Engineer: The target is a bacterial PepSY-like domain-containing protein: MKKLLFLGAISCCLLADTNINPNELPQNIQDFVKTHFTNENIVKAEKDWDSYEIKLSNGTELDFSKSGDIKEIDGKYSPIPDSIMQDVLKLAKENQKNAKLMEIEKEWNGYKLKFNNNYKVYIDNNGTITKTVLDD

The starting nanobody is: QVQLQESGGGLVQAGGSLRLSCAASGSISSIAYMGWYRQAPGKEREFVAAIFRNGNTLYRDSVKGRFTISRDNAKNTVYLQMNSLKPEDTAVYYCAAFRRLLTVGPDYWGQGTQVTVSS

This is the structural model for those sequences.
Amino acid sequence: MKKLLFLGAISCCLLADTNINPNELPQNIQDFVKTHFTNENIVKAEKDWDSYEIKLSNGTELDFSKSGDIKEIDGKYSPIPDSIMQDVLKLAKENQKNAKLMEIEKEWNGYKLKFNNNYKVYIDNNGTITKTVLDD
Amino acid sequence: QVQLQESGGGLVQAGGSLRLSCAASGSISSIAYMGWYRQAPGKEREFVAAIFRNGNTLYRDSVKGRFTISRDNAKNTVYLQMNSLKPEDTAVYYCAAFRRLLTVGPDYWGQGTQVTVSS
Repeated sequence: MKKLLFLGAISCCLLADTNINPNELPQNIQDFVKTHFTNENIVKAEKDWDSYEIKLSNGTELDFSKSGDIKEIDGKYSPIPDSIMQDVLKLAKENQKNAKLMEIEKEWNGYKLKFNNNYKVYIDNNGTITKTVLDD
Repeated sequence: QVQLQESGGGLVQAGGSLRLSCAASGSISSIAYMGWYRQAPGKEREFVAAIFRNGNTLYRDSVKGRFTISRDNAKNTVYLQMNSLKPEDTAVYYCAAFRRLLTVGPDYWGQGTQVTVSS
């Protein structure tokens, strides 16, 4: 959907995504990026009807809800910094301690974490690892 | 907003015990879990223990069996009972409350309370 902002197919209502200045992002999102991605710059910021999408200079993409909650972080070819892993997510990392975290995605009842060894680890909102599967 | 007030830190001899308390007030219904963290001089802040809304608990391996996290829902207070203390447990201990397992920006933190374990 995001890049489909031109999707203008939604003829009557219009623009789904709008490029914005990084300074127009909610402050908590700006602070999150500054804190965890200290060597990167925001190269693109977009506002959607339900989200904010950010692309960083190392190719990392972040997707936040309008309330500022994380929907997805995709490092692409760059590992996601360990500093963003709160301690429950760190347990999932210890399940895969010899691998680097590449993606985080919010699920309805927790998070899905994808590692560079192609494993996915699911952890629920009560800190329980519910599933560990090979992505391929 | 959530406010956290900590108490119970101090100086104790190795092998001794301390009990930390963290009283929470404000918008506490939005909290998914609470926990204790610690930071020794020159080191990164590290996880110690957490307690979730359903009562599940998690512990850092190095404190498992010595530390116990608990909660009194009537008082909105979380406790950390620390037994068999060792010099390496010396740190500033922070109470924390989290709205989600992963949140944008800083979660709610207490001011910290010093725990010093002498040999």

Analyst: All structures and binding changes here are computed predictions, not measurements.

Engineer: Numbering each chain sequentially, does the binder's Arg100→Ser/Thr103→Ser improve or worsen binding?

Analyst: Neither; the prediction looks neutral, so the start remains the baseline. In CDR3, Arg100 gives up a salt bridge with target Asp69, while Ser100 rests against that residue and hydrogen-bonds to target Tyr111, perhaps an even trade. Position 103 only grazes the target either way.

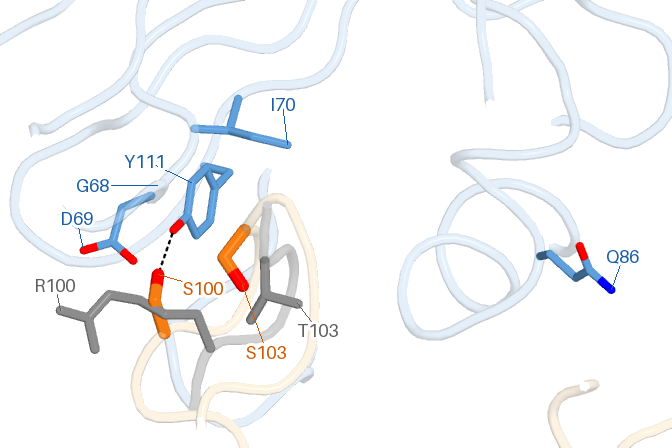
Arg100→Ser/Thr103→Ser, with old side chains gray, new ones orange, and target residues, including Asp69 and Tyr111, blue. Here and below, any dashes link polar atoms that lie close in one sampled model; the description keeps to bonds found in a majority of the models.

Engineer: What verdict would you give Phe98→Met/Leu101→Val?

Analyst: Unfavourable; predicted binding goes down, and the baseline stays. Binder Phe98 only brushes target Gln86, but Leu101 lies against target Val88, Tyr111, Ile123 and Asn125. Shorter valine may fill that space poorly, though this candidate has no reliable pose to confirm it.

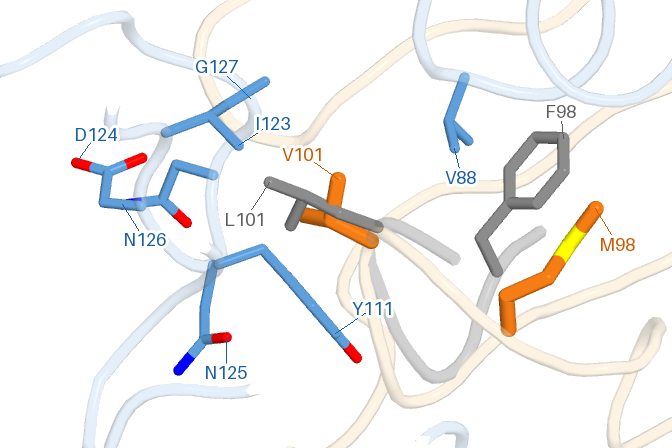
Phe98→Met/Leu101→Val with target Val88, Tyr111, Ile123 and Asn125.

Engineer: Tell me plainly whether Asn56→Tyr/Phe98→Ser helps or harms binding.

Analyst: It harms predicted binding badly and is dropped. Asn56 in CDR2 skims target Asn126 and Thr128, and binder Phe98 has similarly little contact. That doesn't explain so large a loss, and the candidate cannot be placed with confidence.

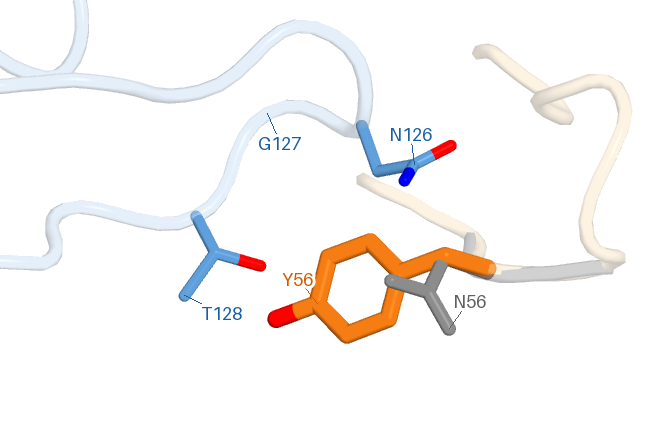
Asn56→Tyr laid onto the earlier design's pose, beside target Asn126, Gly127 and Thr128.

Engineer: Is it true that Leu102→Phe/Asp107→Gly would leave binding unaffected?

Analyst: No, binding is expected to rise, and this becomes the baseline. Phe102 keeps target Ile70 and Tyr111 as neighbours, trades Leu89 and Ile104 for Ile84 and Met85, and loses a backbone hydrogen bond to Tyr111. Binder position 107 makes no lasting contact, so any effect there is probably indirect. Either mutation could be responsible.

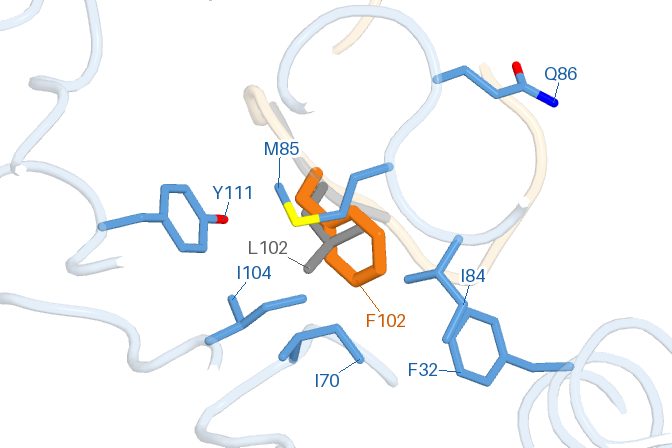
Leu102→Phe among target Ile70, Ile84, Met85 and Tyr111.

Engineer: Can you tell me whether Arg100→Ser/Phe102→Leu improves or worsens binding?

Analyst: It improves predicted binding and is carried forward, along with Gly107. Ser100 again exchanges the salt bridge to target Asp69 for a hydrogen bond to Tyr111. The restored Leu102 meets target Ile70, Ile104 and Tyr111, and its backbone bonds to Gln86. Since Ser100 also appears in a neutral pair, its value may depend on the surrounding loop.

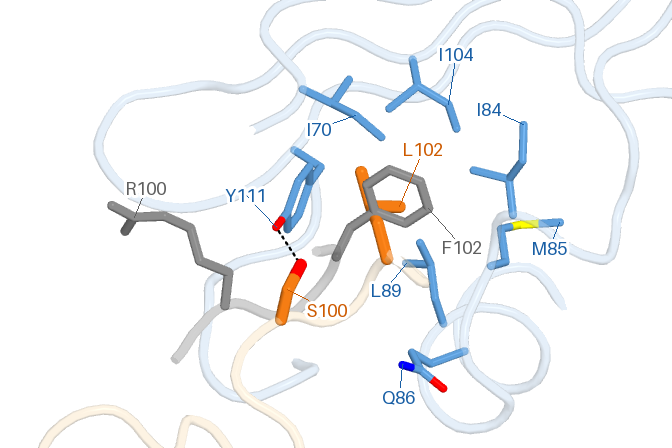
Arg100→Ser/Phe102→Leu with target Ile70, Gln86, Ile104 and Tyr111.

Engineer: What is your verdict on Thr103→Gly/Val104→Phe?

Analyst: Unfavourable; modelled binding falls steeply, so neither is kept. In this baseline, Thr103 hydrogen-bonds to target His36 and the backbone of Ser83 and Ile84, and glycine loses all of that. Phe104 reaches beyond target Ile70 to Phe32 and Phe64, but its bulk, or glycine's flexibility, may unsettle the loop.

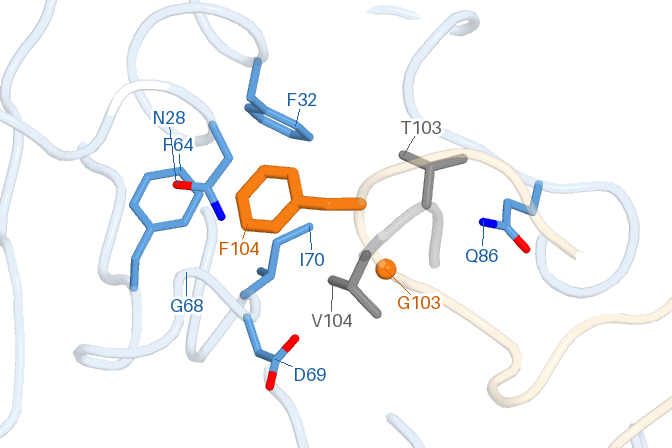
Thr103→Gly/Val104→Phe, with the old binder laid onto the new pose, near target Phe32, Phe64, Ile70 and Gln86.

Engineer: Does Ala32→Leu/Thr103→Gln help or harm?

Analyst: It helps in the prediction and becomes the baseline. Leu32 in CDR1 reaches target Asn125, where alanine has no stable contact. Gln103 gives up threonine's hydrogen bonds, but its backbone bonds to target Gln86, as do binder Tyr33 and the Ser100 backbone. The gain could come from the added packing, the bonding around Gln86, or both.

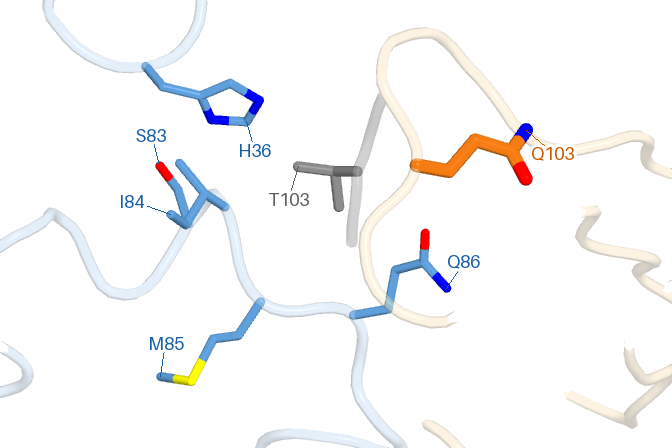
Thr103→Gln beside target His36, Ser83, Ile84 and Gln86.

Engineer: Would Asn56→Gln/Leu101→Ile leave binding unaffected?

Analyst: No, predicted binding drops sharply, and the baseline stands. Gln56 preserves the hydrogen bonds that Asn56 now makes to target Asn126 and Thr128. Ile101 keeps leucine's packing partners but loses the backbone bond to target Gln86. Branching next to the backbone may distort the loop, though the pair doesn't isolate that.

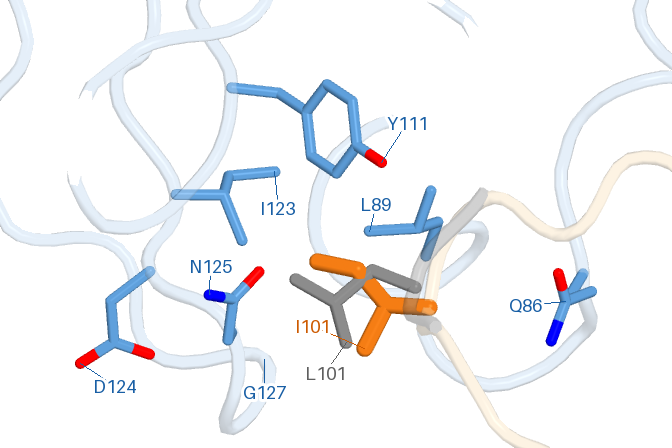
Leu101→Ile among target Gln86, Leu89, Tyr111 and Ile123.

Engineer: Does Tyr33→Arg/Val104→Ala improve or worsen binding?

Analyst: It greatly worsens computed binding and is set aside. Arg33 gains a salt bridge with target Asp87 but loses tyrosine's hydrogen bond to Gln86 and its contact with Val88. Ala104 still meets target Phe32 and Phe64, but no longer Ile70. Binder Ser100 and Leu101 also lose their backbone bonds to Gln86, and the new charge pair apparently cannot compensate.

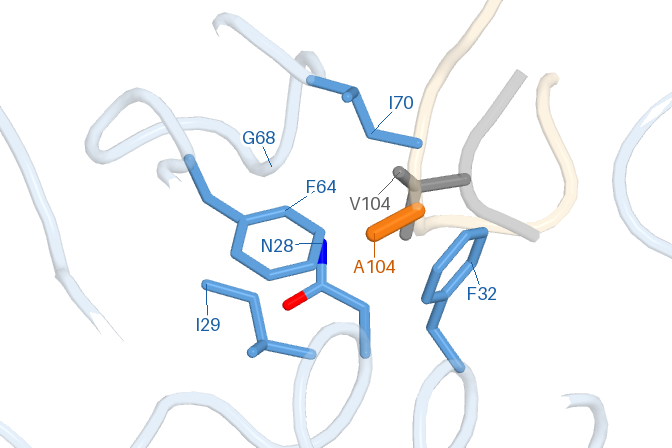
Val104→Ala near target Phe32, Phe64, Gly68 and Ile70.

Engineer: How would you judge Leu58→Thr/Leu102→Phe?

Analyst: Neutral; predicted binding is about flat, so the baseline is unchanged. Thr58 leaves target Val88 and Leu91 for Lys90, which also forms a salt bridge with binder Asp61. Phe102 adds target Met85 and Leu113 to leucine's contacts. The gains and losses may cancel.

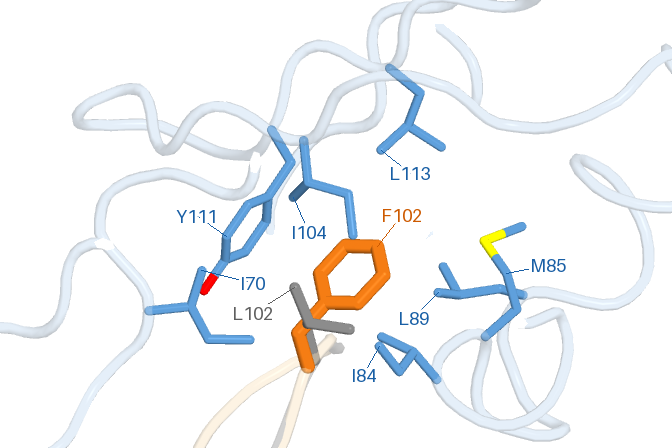
Leu102→Phe with target Ile70, Met85, Tyr111 and Leu113.

Engineer: Plainly, does Phe52→Ser/Leu101→Ile help or harm?

Analyst: It harms modelled binding severely and is not adopted. Phe52 in CDR2 covers target Val88, Asn126 and Gly127, whereas little serine reaches only Asn126. Ile101 again lacks the backbone bond to target Gln86. The recurrence casts suspicion on isoleucine, but losing the aromatic ring could be costly too.

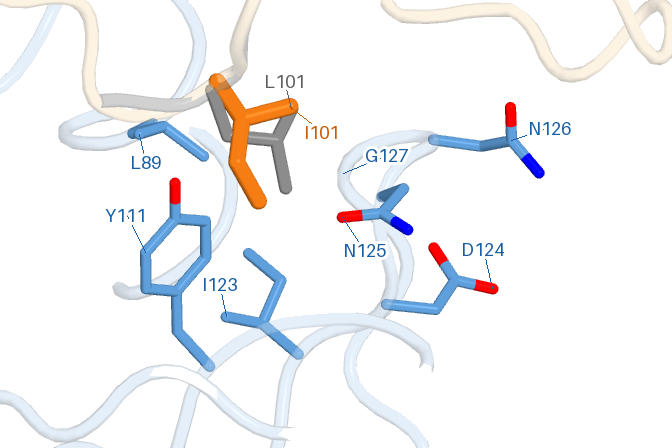
Leu101→Ile beside target Leu89, Tyr111, Ile123 and Gly127.

Engineer: Is it true that Asn54→Gly/Gln103→Ser would leave binding unaffected?

Analyst: Yes, essentially, in the prediction, so the baseline holds. Gly54 replaces packing against target Asn126 with a backbone hydrogen bond. Ser103 bonds to target His36, Ser83 and Ile84 instead of Gln86. That may offset the hydrogen bonds lost by binder Tyr33 and Ser100.

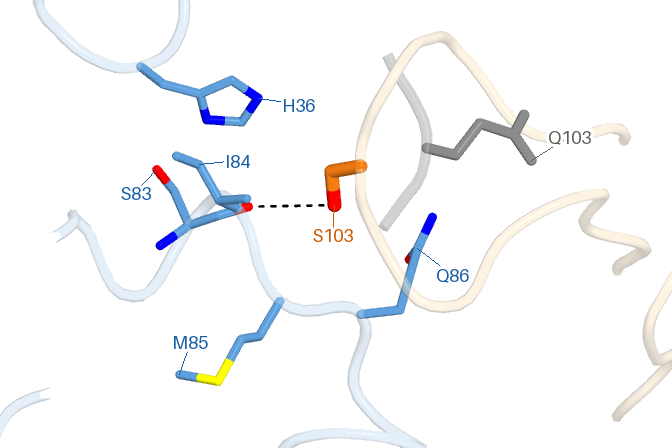
Gln103→Ser, with the old binder laid onto the new pose, near target His36, Ser83, Ile84 and Gln86.

Engineer: Can you tell me whether Phe98→Thr/Gln103→Ser improves or worsens binding?

Analyst: It worsens predicted binding by a wide margin and is discarded. Phe98 rests against target Gln86 in this baseline, and threonine hardly reaches it. Ser103 still bonds to Gln86, while binder Val104 loses target Asn28 and Phe64. Serine is tolerated in the previous candidate, so losing Phe98 is the likelier cause, perhaps because its ring supports the loop.

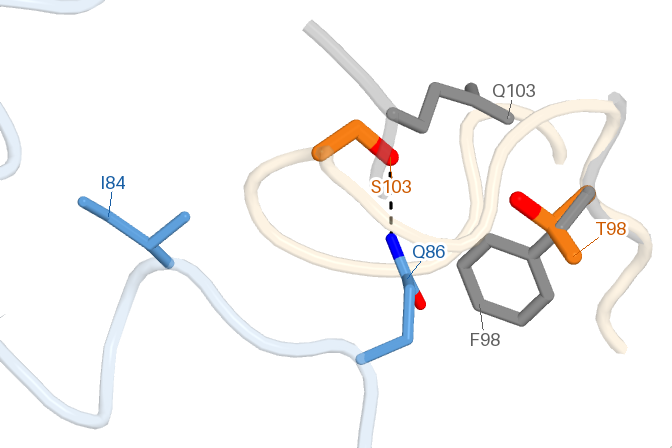
Phe98→Thr/Gln103→Ser with target Ile84 and Gln86.

Engineer: What verdict would you give Leu101→Pro/Val104→Pro?

Analyst: Unfavourable; expected binding plunges, and the baseline stays. Leu101 normally sits against target Leu89, Tyr111 and Ile123, and Val104 against target Phe32, Phe64 and Ile70. Proline restricts the backbone and removes its amide hydrogen, which could disrupt both patches, but there is no dependable pose to inspect.

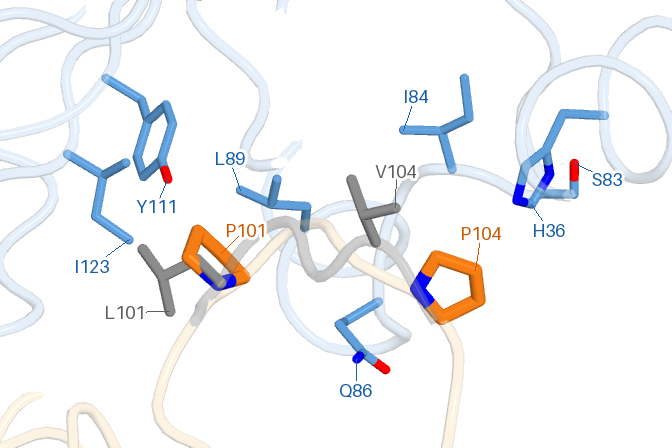
Leu101→Pro/Val104→Pro with target Gln86, Leu89, Tyr111 and Ile123.

Engineer: Tell me whether Tyr33→Phe/Asn54→Phe helps or harms.

Analyst: Neither, really; predicted binding is similar, and the pair is not kept. Phe33 loses the hydrogen bond to target Gln86 but lies against both Gln86 and Val88, suggesting that the ring matters more than the hydroxyl. Phe54 bonds to target Asn126 through its backbone, as glycine does there.

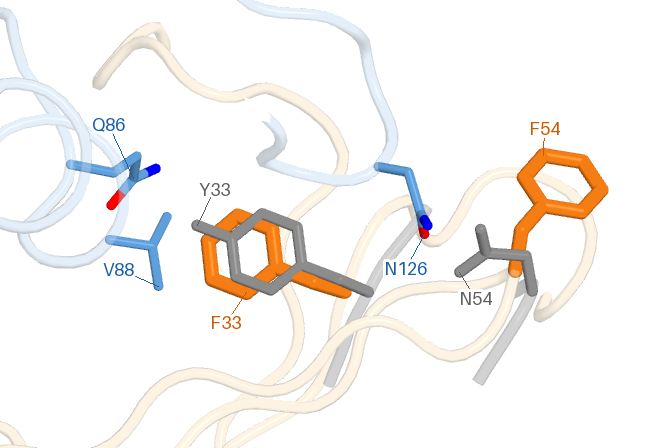
Tyr33→Phe/Asn54→Phe beside target Gln86, Val88 and Asn126.

Engineer: Would Leu32→His/Leu102→Phe leave binding unaffected?

Analyst: No, computed binding drops a long way, so both are rejected. His32 keeps target Asn125 and adds a hydrogen bond to its backbone. Phe102 trades target Ile70 and Leu89 for Met85 and Leu113, while binder Leu101 and Gln103 lose their backbone bonds to target Gln86. Phe102 also appears in improved and neutral candidates, so histidine or the combination may be at fault.

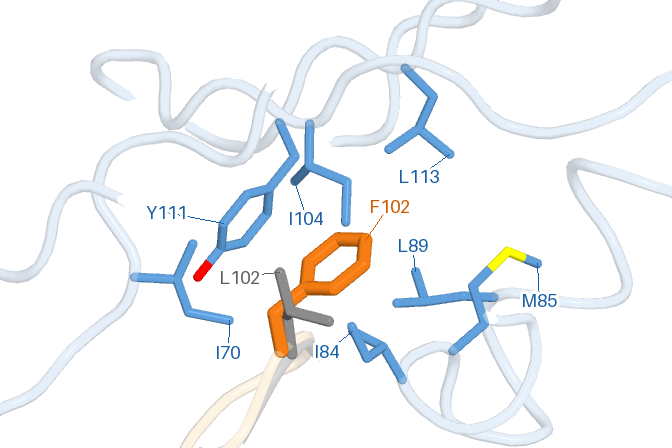
Leu102→Phe among target Ile84, Met85, Tyr111 and Leu113.

Engineer: Which design is best overall?

Analyst: The one carrying Ala32→Leu/Arg100→Ser/Thr103→Gln/Asp107→Gly. It has a confidently modelled interface and is predicted to bind far better than the start. Its sequence is: QVQLQESGGGLVQAGGSLRLSCAASGSISSILYMGWYRQAPGKEREFVAAIFRNGNTLYRDSVKGRFTISRDNAKNTVYLQMNSLKPEDTAVYYCAAFRSLLQVGPGYWGQGTQVTVSS

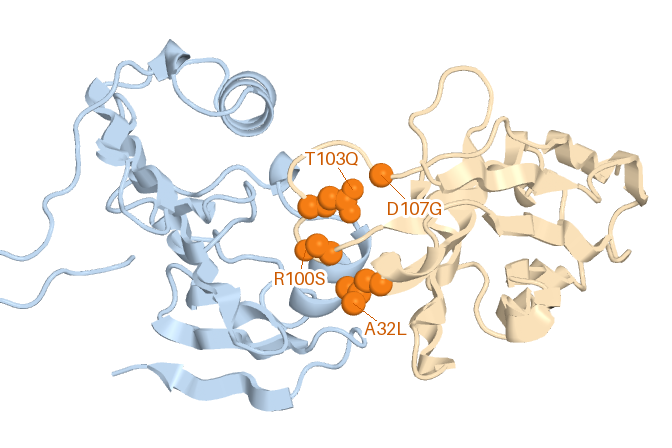
The final complex, with the target pale blue, the binder pale orange, and side chains that differ from the start as orange spheres.

Engineer: What does this target want from a binder?

Analyst: The predictions favour a CDR3 that lays hydrophobic side chains on the target while its backbone hydrogen-bonds to target Gln86. Binder Leu101 fits against target Leu89, Tyr111 and Ile123. Binder Leu102 covers target Ile70 and Ile84, where phenylalanine sometimes serves too, and binder Val104 meets target Phe32 and Phe64.

Around that core, they favour aromatic rings at binder positions 33, 52 and 98, while framework Tyr37 and Phe47 meet target Asp87. The binder's Leu32, small polar Ser100, Gln103 and Gly107 belong to the best combination, although each arrives with another mutation and none earns sole credit. Binder position 54 looks permissive, and 103 can accommodate several polar side chains.

With the same caution about pairs, the predictions argue against replacing Phe98 or Leu101, even with isoleucine at 101, and against removing the rings at 33 and 52. Candidates with histidine at 32, glycine at 103, or alanine, phenylalanine or proline at 104 also fare poorly. An extra salt bridge or a larger side chain is no assurance of better predicted binding when the existing fit is disturbed.